# Tuning a nanobody against an ATP synthase delta/epsilon domain

A phenylalanine on a beta strand, surrounded by small hydrophobic, polar and acidic side chains, is the landmark of this site. The target is a bacterial protein containing the N-terminal domain of the ATP synthase F1 delta/epsilon subunit, and the binder is a 119-residue nanobody. Every structure and outcome here is computed, with nothing measured at the bench.

Target: MKEFSLTVSSPDGNIFSGKAVFLSLRGADGDLAVLADHAPFVTSVQPCICCFELQDGTEKALRIGGGLLTVAKNNVTLLSSSCTEEKTE

Starting binder: QVQLVESGGGLVQAGGTLKLSCAASGSIASFLRLAWYRQAPGKQRELVASILFNGYINYADSVKGRFTISKDNAENTLYLRMNSLKPEDTAVYYCKAFRRTPDSPSTYWGQGTQVTVSS

Predicted starting complex, target first:
């Protein structure tokens, strides 16, 4: 399964750095989903619950503020004004 | 609340073919991602294949070229066609569906179907 590198950062530092197979969040114009080898783009993001998945099926959820998502080849960077872990229930 | 029920598993000889189905109790057109996972005894669960709402598909390297994921929105069913099965493919296969409402992500899992490949 192809993975992408994911970095999630806020003013408090790096919240996550590792590999993921899927990421979903709310962009400026609605819901977004990212897989490996996604075409390059940059978009603003809205406050939302960002979800991403690791190769073993582990799901992570982060409550994020507004920010910027950058997708380039297999490097995905999320910069957010705030970022806290959300319970996965 | 969406329920997912897998079927189509069973015992098959190496080299054989099976087609798994995952029937959803509601519309699958609303899901951003549908996926098949598998877990062999004593091993970590692993992603086998996924399909996004826009038709993008990814496969695990171990199944690429042998397995095909597909969906039928009219029948609200996700499929996994498995060709050239190997003993290493023996596992419980799970269907997973992911969607978002504006404020909340939701993940749904099936209970699994056993696939056993004999040599």
């Amino acid at each position: 399964m192809k993975e992408f590198s994911l970095t999630v950062s806020s003013p408090d530092g790096n919240i996550f750095s590792g590999k993921a197979v899927f990421l979903s969040l709310r962009g400026a114009d609605g819901d977004l989903a990212v897989l490996a080898d996604h075409a390059p783009f940059v978009t603003s993001v809205q406050p939302c619950i960002c979800c991403f998945e690791l190769q073993d099926g582990t799901e992570k959820a982060l409550r994020i503020g507004g920010g910027l998502l950058t997708v380039a080849k297999n490097n995905v960077t999320l910069l957010s004004s705030s970022c806290t872990e959300e319970k996965t229930e | 609340q969406v329920q997912l029920v897998e079927s189509g598993g069973g015992l098959v000889q190496a080299g054989g073919t099976l087609k798994l189905s995952c029937a959803a109790s509601g519309s699958i057109a609303s899901f951003l991602r549908l996926a098949w996972y598998r877990q062999a005894p004593g091993k970590q669960r692993e992603l086998v294949a996924s399909i996004l709402f826009n038709g993008y598909i990814n496969y695990a390297d171990s199944v690429k070229g042998r397995f095909t994921i597909s969906k039928d929105n009219a029948e609200n069913t996700l499929y996994l066609r498995m060709n050239s099965l190997k003993p290493e493919d023996t596992a419980v296969y799970y269907c997973k569906a992911f969607r978002r409402t504006p404020d909340s992500p939701s993940t749904y899992w099936g209970q699994g179907t056993q696939v056993t490949v004999s040599s």

Numbering runs sequentially along each chain, without an antibody scheme. Initially, binder Arg33, Leu52 and Phe98 surround target Phe22, while binder Arg33, Lys96 and Arg100 pair with target carboxylates. Each variant is built on the best design so far, the incumbent, and all replacements are in the binder.

## 1. Phe98His and Thr107Tyr

The Phe98His/Thr107Tyr form is predicted to grip the target less tightly. In CDR3, Phe98 lies against target Phe22, Ser24 and Cys51, and Thr107 hydrogen-bonds to target Glu59. The variant cannot be placed reliably, so neither replacement can be singled out.

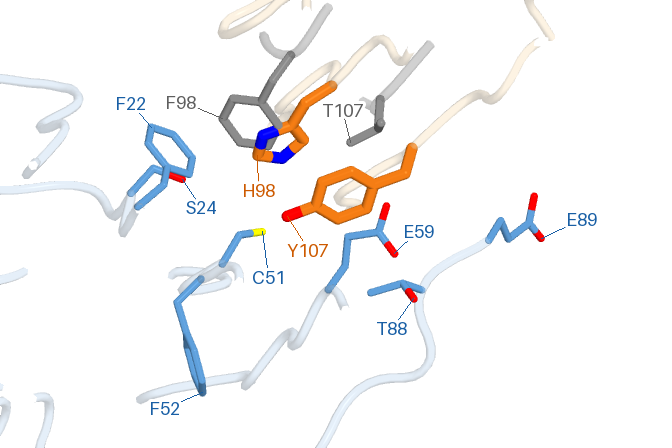
Phe98His and Thr107Tyr near target Phe22, Ser24, Cys51 and Glu59, with old side chains gray, new ones orange and target residues blue. The close-ups each come from a single predicted structure, whose polar contacts are dashed; a bond that most other predictions lack is treated as absent in the text.

## 2. Asn58Ala and Pro105Val

Grafting Asn58Ala and Pro105Val onto the incumbent improves its predicted grip. Ala58 in CDR2 touches target Met1, as asparagine does. Val105 keeps proline's contact with target Ile49 but trades Cys51 for Thr88, and binder Leu32 gains target Phe22. Valine plausibly suits the hydrophobic Ile49, though the credit is shared. Both replacements carry forward.

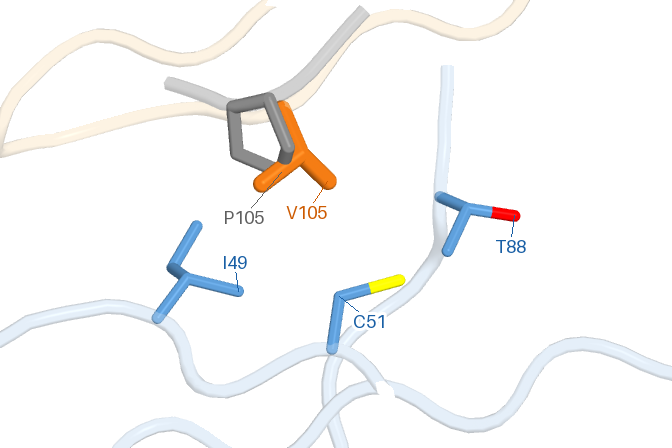
Pro105Val beside target Ile49, Cys51 and Thr88.

## 3. Arg100Ile and Asp103Tyr

Arg100Ile with Asp103Tyr likely makes a far looser binder. Arg100 in CDR3 forms a salt bridge with target Asp31 and hydrogen-bonds to the side chain of target Ser24 and the backbones of Ser24 and Ile49. Asp103 only grazes the target. No dependable binding geometry emerges, and I suspect isoleucine, which cannot supply that polar network.

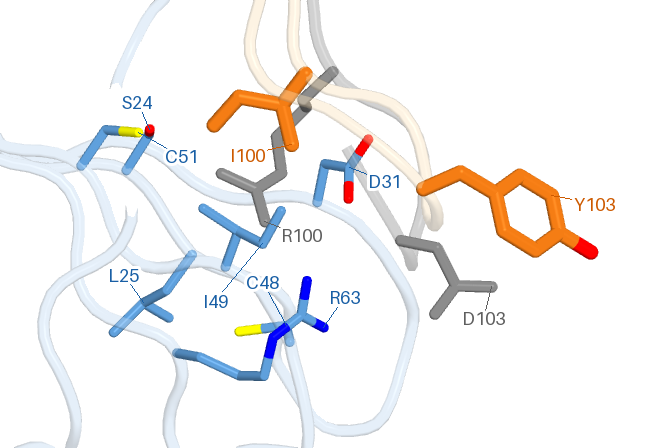
Arg100Ile and Asp103Tyr near target Ser24, Asp31, Ile49 and Arg63.

## 4. Arg33Leu, Arg100Val and Thr107His

With Arg33Leu, Arg100Val and Thr107His, computed affinity is far lower. The replacements remove the charges that pair with target Glu53 and Asp31, plus the threonine hydroxyl facing Glu59. The variant's placement is uncertain, but putting hydrocarbons opposite carboxylates is a plausible cause.

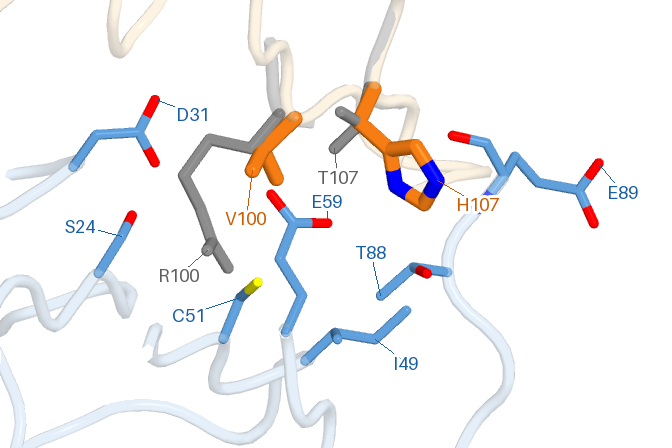
Arg100Val and Thr107His near target Ser24, Asp31 and Glu59, with the variant laid onto the earlier design's pose.

## 5. Arg33Tyr, Phe98His and Arg100Gln

The form carrying Arg33Tyr, Phe98His and Arg100Gln grips less tightly in the prediction. Tyr33 hydrogen-bonds to target Glu53, His98 to target Ser24, and Gln100 to target Ser24 and the Ile49 backbone. The arginines' salt bridges are gone, however, and neutral hydrogen bonds apparently do not make up for them.

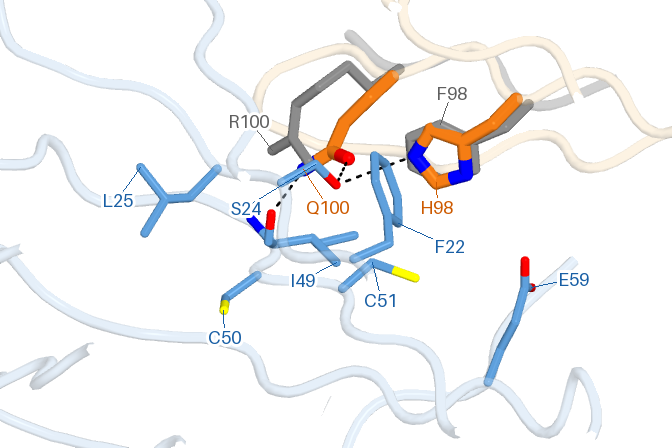
Arg100Gln and Phe98His near target Phe22, Ser24, Ile49 and Cys51.

## 6. Asn54Asp, Phe98His and Thr107Asn

Adding Asn54Asp, Phe98His and Thr107Asn improves the modelled grip. His98 preserves phenylalanine's packing and adds a hydrogen bond to target Ser24, so a polar ring may suit this partly polar spot. Asn107 still touches target Glu59 but loses threonine's hydrogen bonds, and position 54 has no stable contact either way. The cause is not isolated, and all three carry forward.

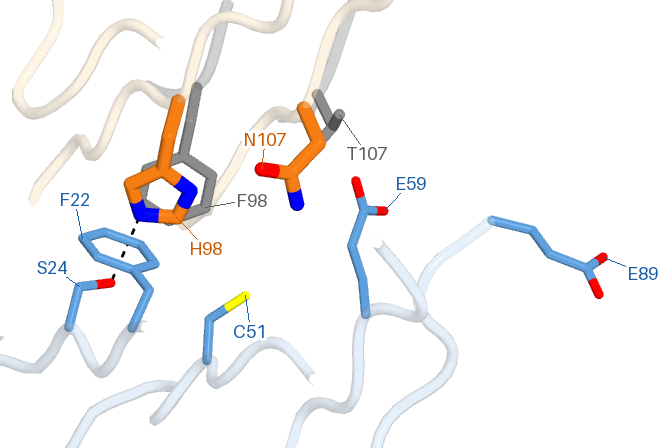
Phe98His and Thr107Asn near target Phe22, Ser24, Cys51 and Glu59.

## 7. Lys96Leu

Lys96Leu is expected to make a much looser binder. Lys96 in CDR3 forms salt bridges with target Glu53 and Glu59, whereas leucine merely brushes Glu53. Those neighboring acids probably need a positive partner.

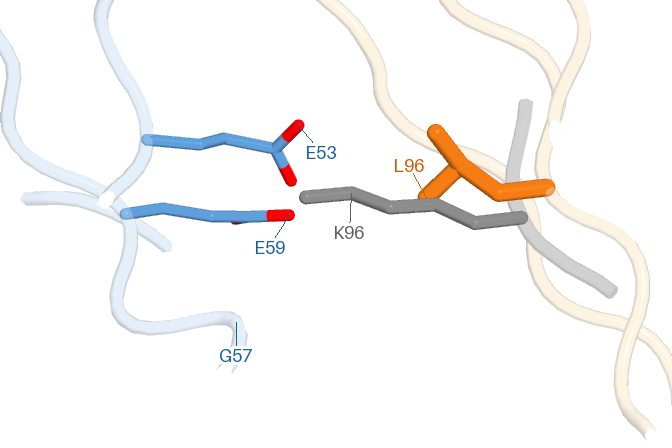
Lys96Leu opposite target Glu53, Gly57 and Glu59.

## 8. Arg33Lys

The Arg33Lys variant's predicted affinity is lower than the incumbent's. Both side chains at this CDR1 position rest on target Phe22 and pair with Glu53, so the contacts do not explain the drop. Arginine's flat guanidinium may simply fit better between ring and carboxylate.

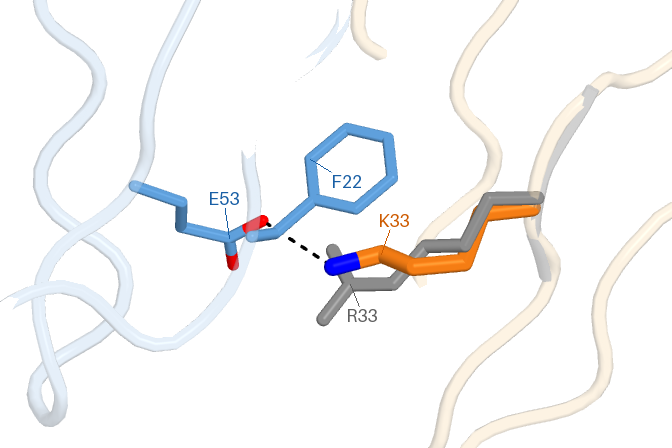
Arg33Lys beside target Phe22 and Glu53.

## 9. Arg33Lys, Ser104Asn and Val105Ala

The Arg33Lys/Ser104Asn/Val105Ala form has a weaker computed grip. Lys33 keeps its salt bridge, position 104 stays peripheral, and Ala105 hardly reaches target Ile49, against which valine packs. Since Arg33Lys alone is already unfavorable, the other replacements' effects remain unclear.

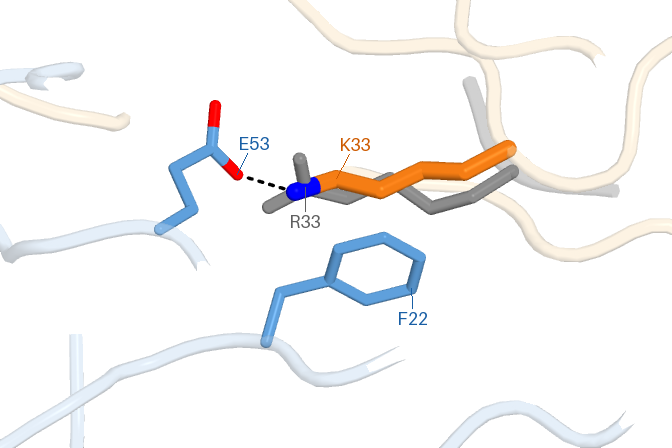
Arg33Lys with target Phe22 and Glu53.

## 10. Leu32Val

Introducing Leu32Val tightens the predicted grip. This CDR1 side chain moves from target Ala33 to Asp31. In CDR2, Leu52 gains target Phe22, Phe53 gains target Asp31, and Ala58 shifts from target Met1 to Leu35. Some framework contacts lapse, but the shorter side chain may let CDR2 settle more snugly. Val32 carries forward.

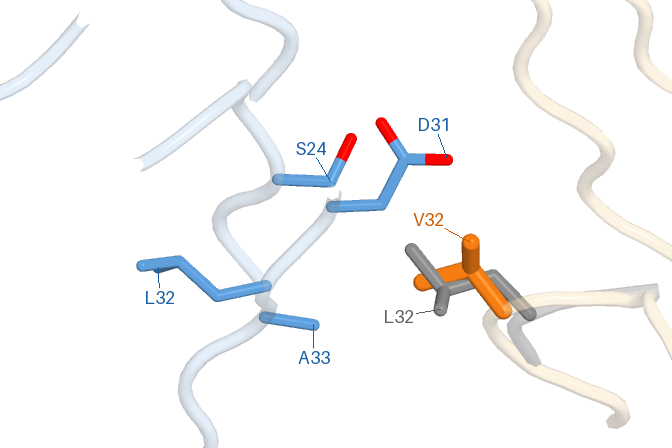
Leu32Val near target Asp31, Leu32 and Ala33.

## 11. Asp54His and Arg100Asp

Asp54His with Arg100Asp is predicted to bind far more loosely, with no credible placement. Asp54 only skims target His38. The likelier problem is Asp100, which gives up arginine's hydrogen bond donors and would put a negative charge near target Asp31.

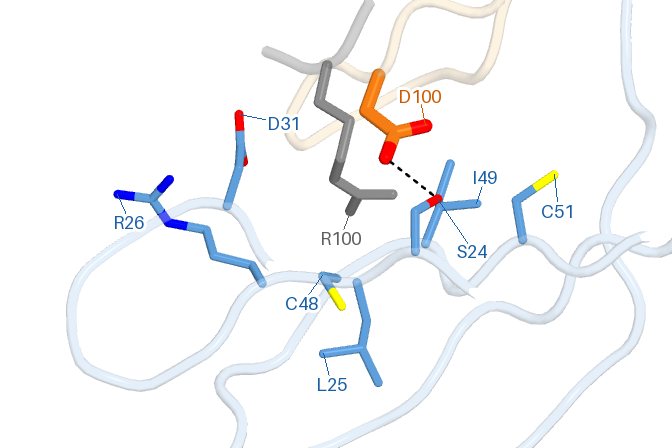
Arg100Asp near target Ser24, Arg26, Asp31 and Ile49.

## 12. Tyr56His

The Tyr56His variant's modelled affinity is about the same. Histidine keeps this CDR2 position's contact with target His38 but loses tyrosine's hydrogen bond to the target Ala39 backbone, suggesting that bond contributes little. Tyr56 stays.

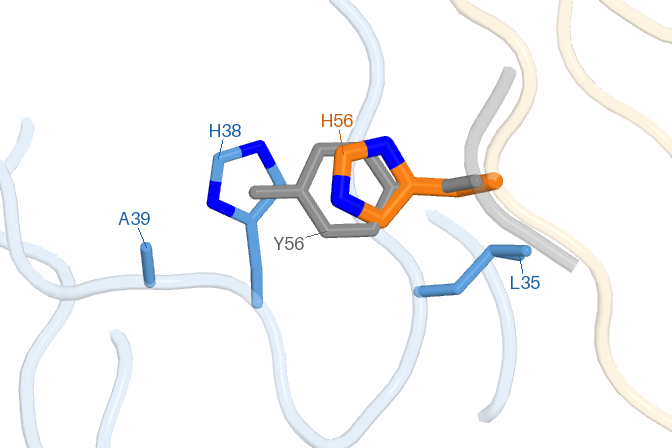
Tyr56His beside target Leu35, His38 and Ala39.

## 13. Arg33Tyr

The Arg33Tyr form is predicted to grip far less tightly. Tyrosine packs against target Phe22 and Leu35 but forfeits the Glu53 salt bridge, while binder Ser50 and Leu52 lose those same hydrophobic partners, Leu35 and Phe22 respectively. A ring seems a poor trade for the charge.

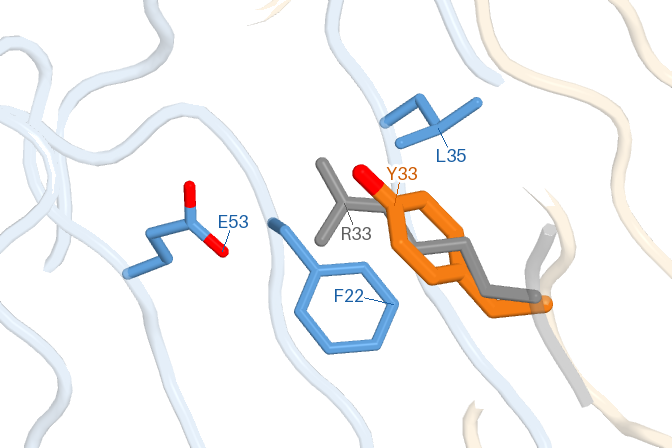
Arg33Tyr among target Phe22, Leu35 and Glu53.

## 14. Phe31Leu and Tyr56Phe

Grafting on Phe31Leu and Tyr56Phe leaves the computed grip essentially unchanged. Binder position 31 has no lasting contact with either side chain. Phe56 touches target Leu35, Asp37 and His38, and tyrosine's hydrogen bond again looks dispensable. Neither replacement is kept.

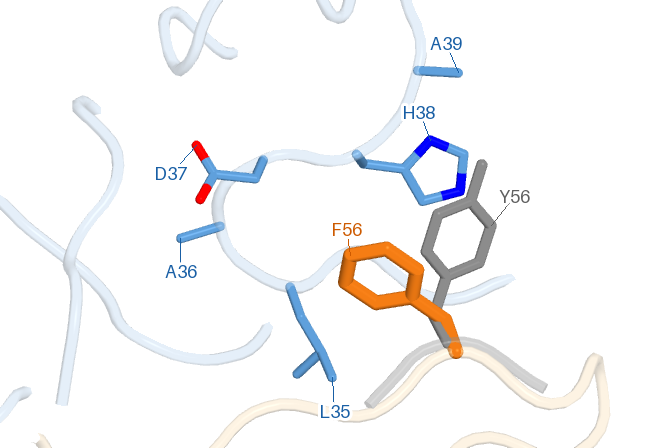
Tyr56Phe near target Leu35, Asp37, His38 and Ala39.

## 15. Ser50Trp and Asp54His

Ser50Trp with Asp54His likely makes a much looser binder. Ser50 in CDR2 touches target Leu35, and tryptophan extends to Val21 and Phe22 as well. Yet binder Leu47, Leu52 and Ala58 lose contacts with that very patch, suggesting that the indole crowds its neighbors out. His54 stays clear of steady contact, though an effect cannot be excluded.

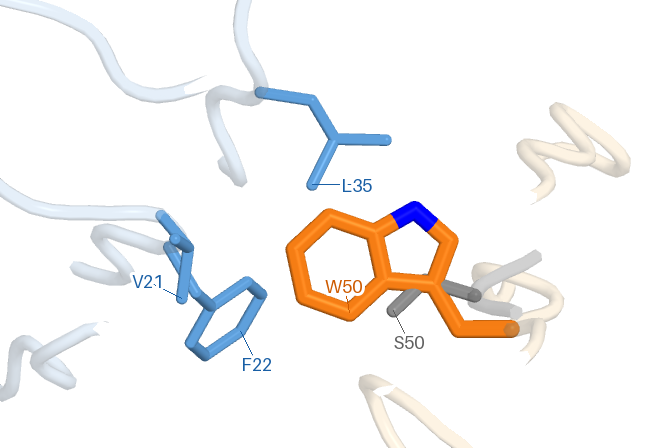
Ser50Trp against target Val21, Phe22 and Leu35.

## 16. Leu52Gln and His98Asn

With Leu52Gln and His98Asn, predicted affinity is far lower. Gln52 retains target Phe22 and Leu35 but loses Ala33, and its amide seems ill-suited to this nonpolar patch. Asn98 loses histidine's packing on target Phe22 and Cys51 and its bond to Ser24. Either change could be responsible.

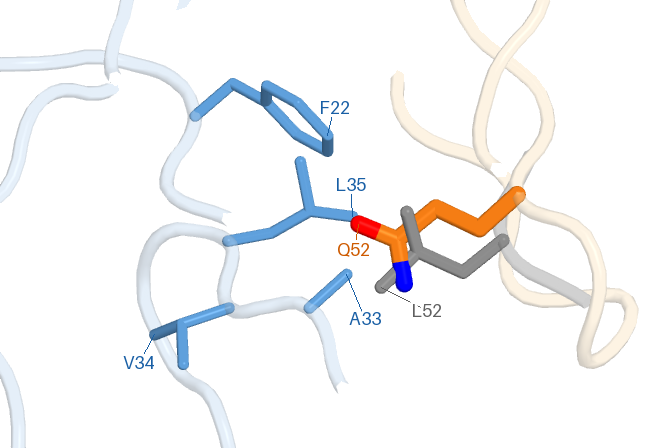
Leu52Gln near target Phe22, Ala33 and Leu35.

## 17. Arg100Lys

The Arg100Lys form has a far weaker predicted grip and cannot be placed with confidence. Charge is preserved, so the guanidinium itself probably matters: it can engage target Asp31, Ser24 and nearby backbone together, which lysine's compact ammonium group would struggle to do.

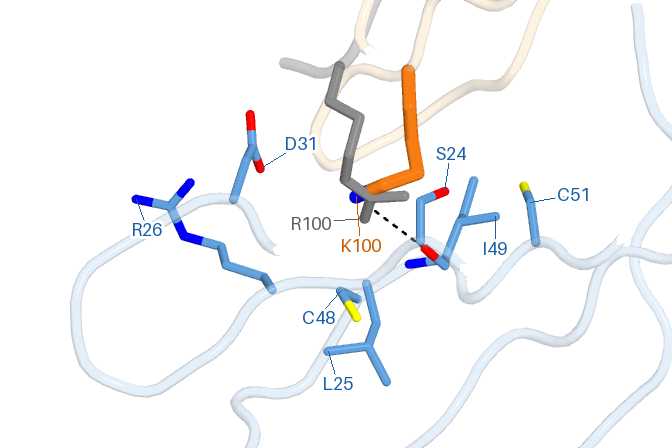
Arg100Lys near target Ser24, Leu25, Asp31 and Ile49.

## What this target wants

The best design is variant 10, carrying Leu32Val, Asn54Asp, Asn58Ala, Phe98His, Pro105Val and Thr107Asn. It is predicted to bind far better than the start, with a confidently modelled interface.

Final binder: QVQLVESGGGLVQAGGTLKLSCAASGSIASFVRLAWYRQAPGKQRELVASILFDGYIAYADSVKGRFTISKDNAENTLYLRMNSLKPEDTAVYYCKAHRRTPDSVSNYWGQGTQVTVSS

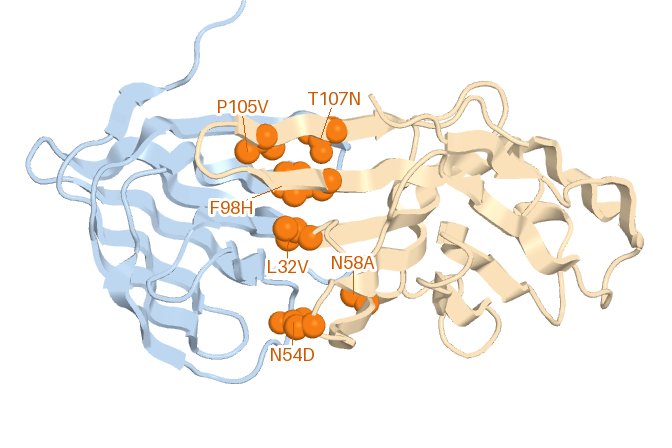
The final complex, with the target pale blue, the binder pale orange and side chains that differ from the start as orange spheres.

The predictions favor positive side chains facing the target's acids: binder Arg100 at Asp31 and Ser24, Arg33 at Glu53 and Phe22, and Lys96 between Glu53 and Glu59. Even lysine falls short at either arginine position.

Around target Phe22, Ala33 and Leu35, they favor modest side chains that leave room for one another: binder Ser50, Leu52 and Ala58, with Val32 alongside. A ring at binder position 98 covers target Phe22 and Cys51, with histidine also bonding to Ser24, and Val105 covers target Ile49. Apart from Val32, these preferences rest on combined replacements and are less certain. Binder position 56 tolerates all the aromatic rings tried.

The changes the predictions advise against are neutralizing or reversing the key charges, adding bulk at binder position 50, and making position 52 polar while removing the ring at 98.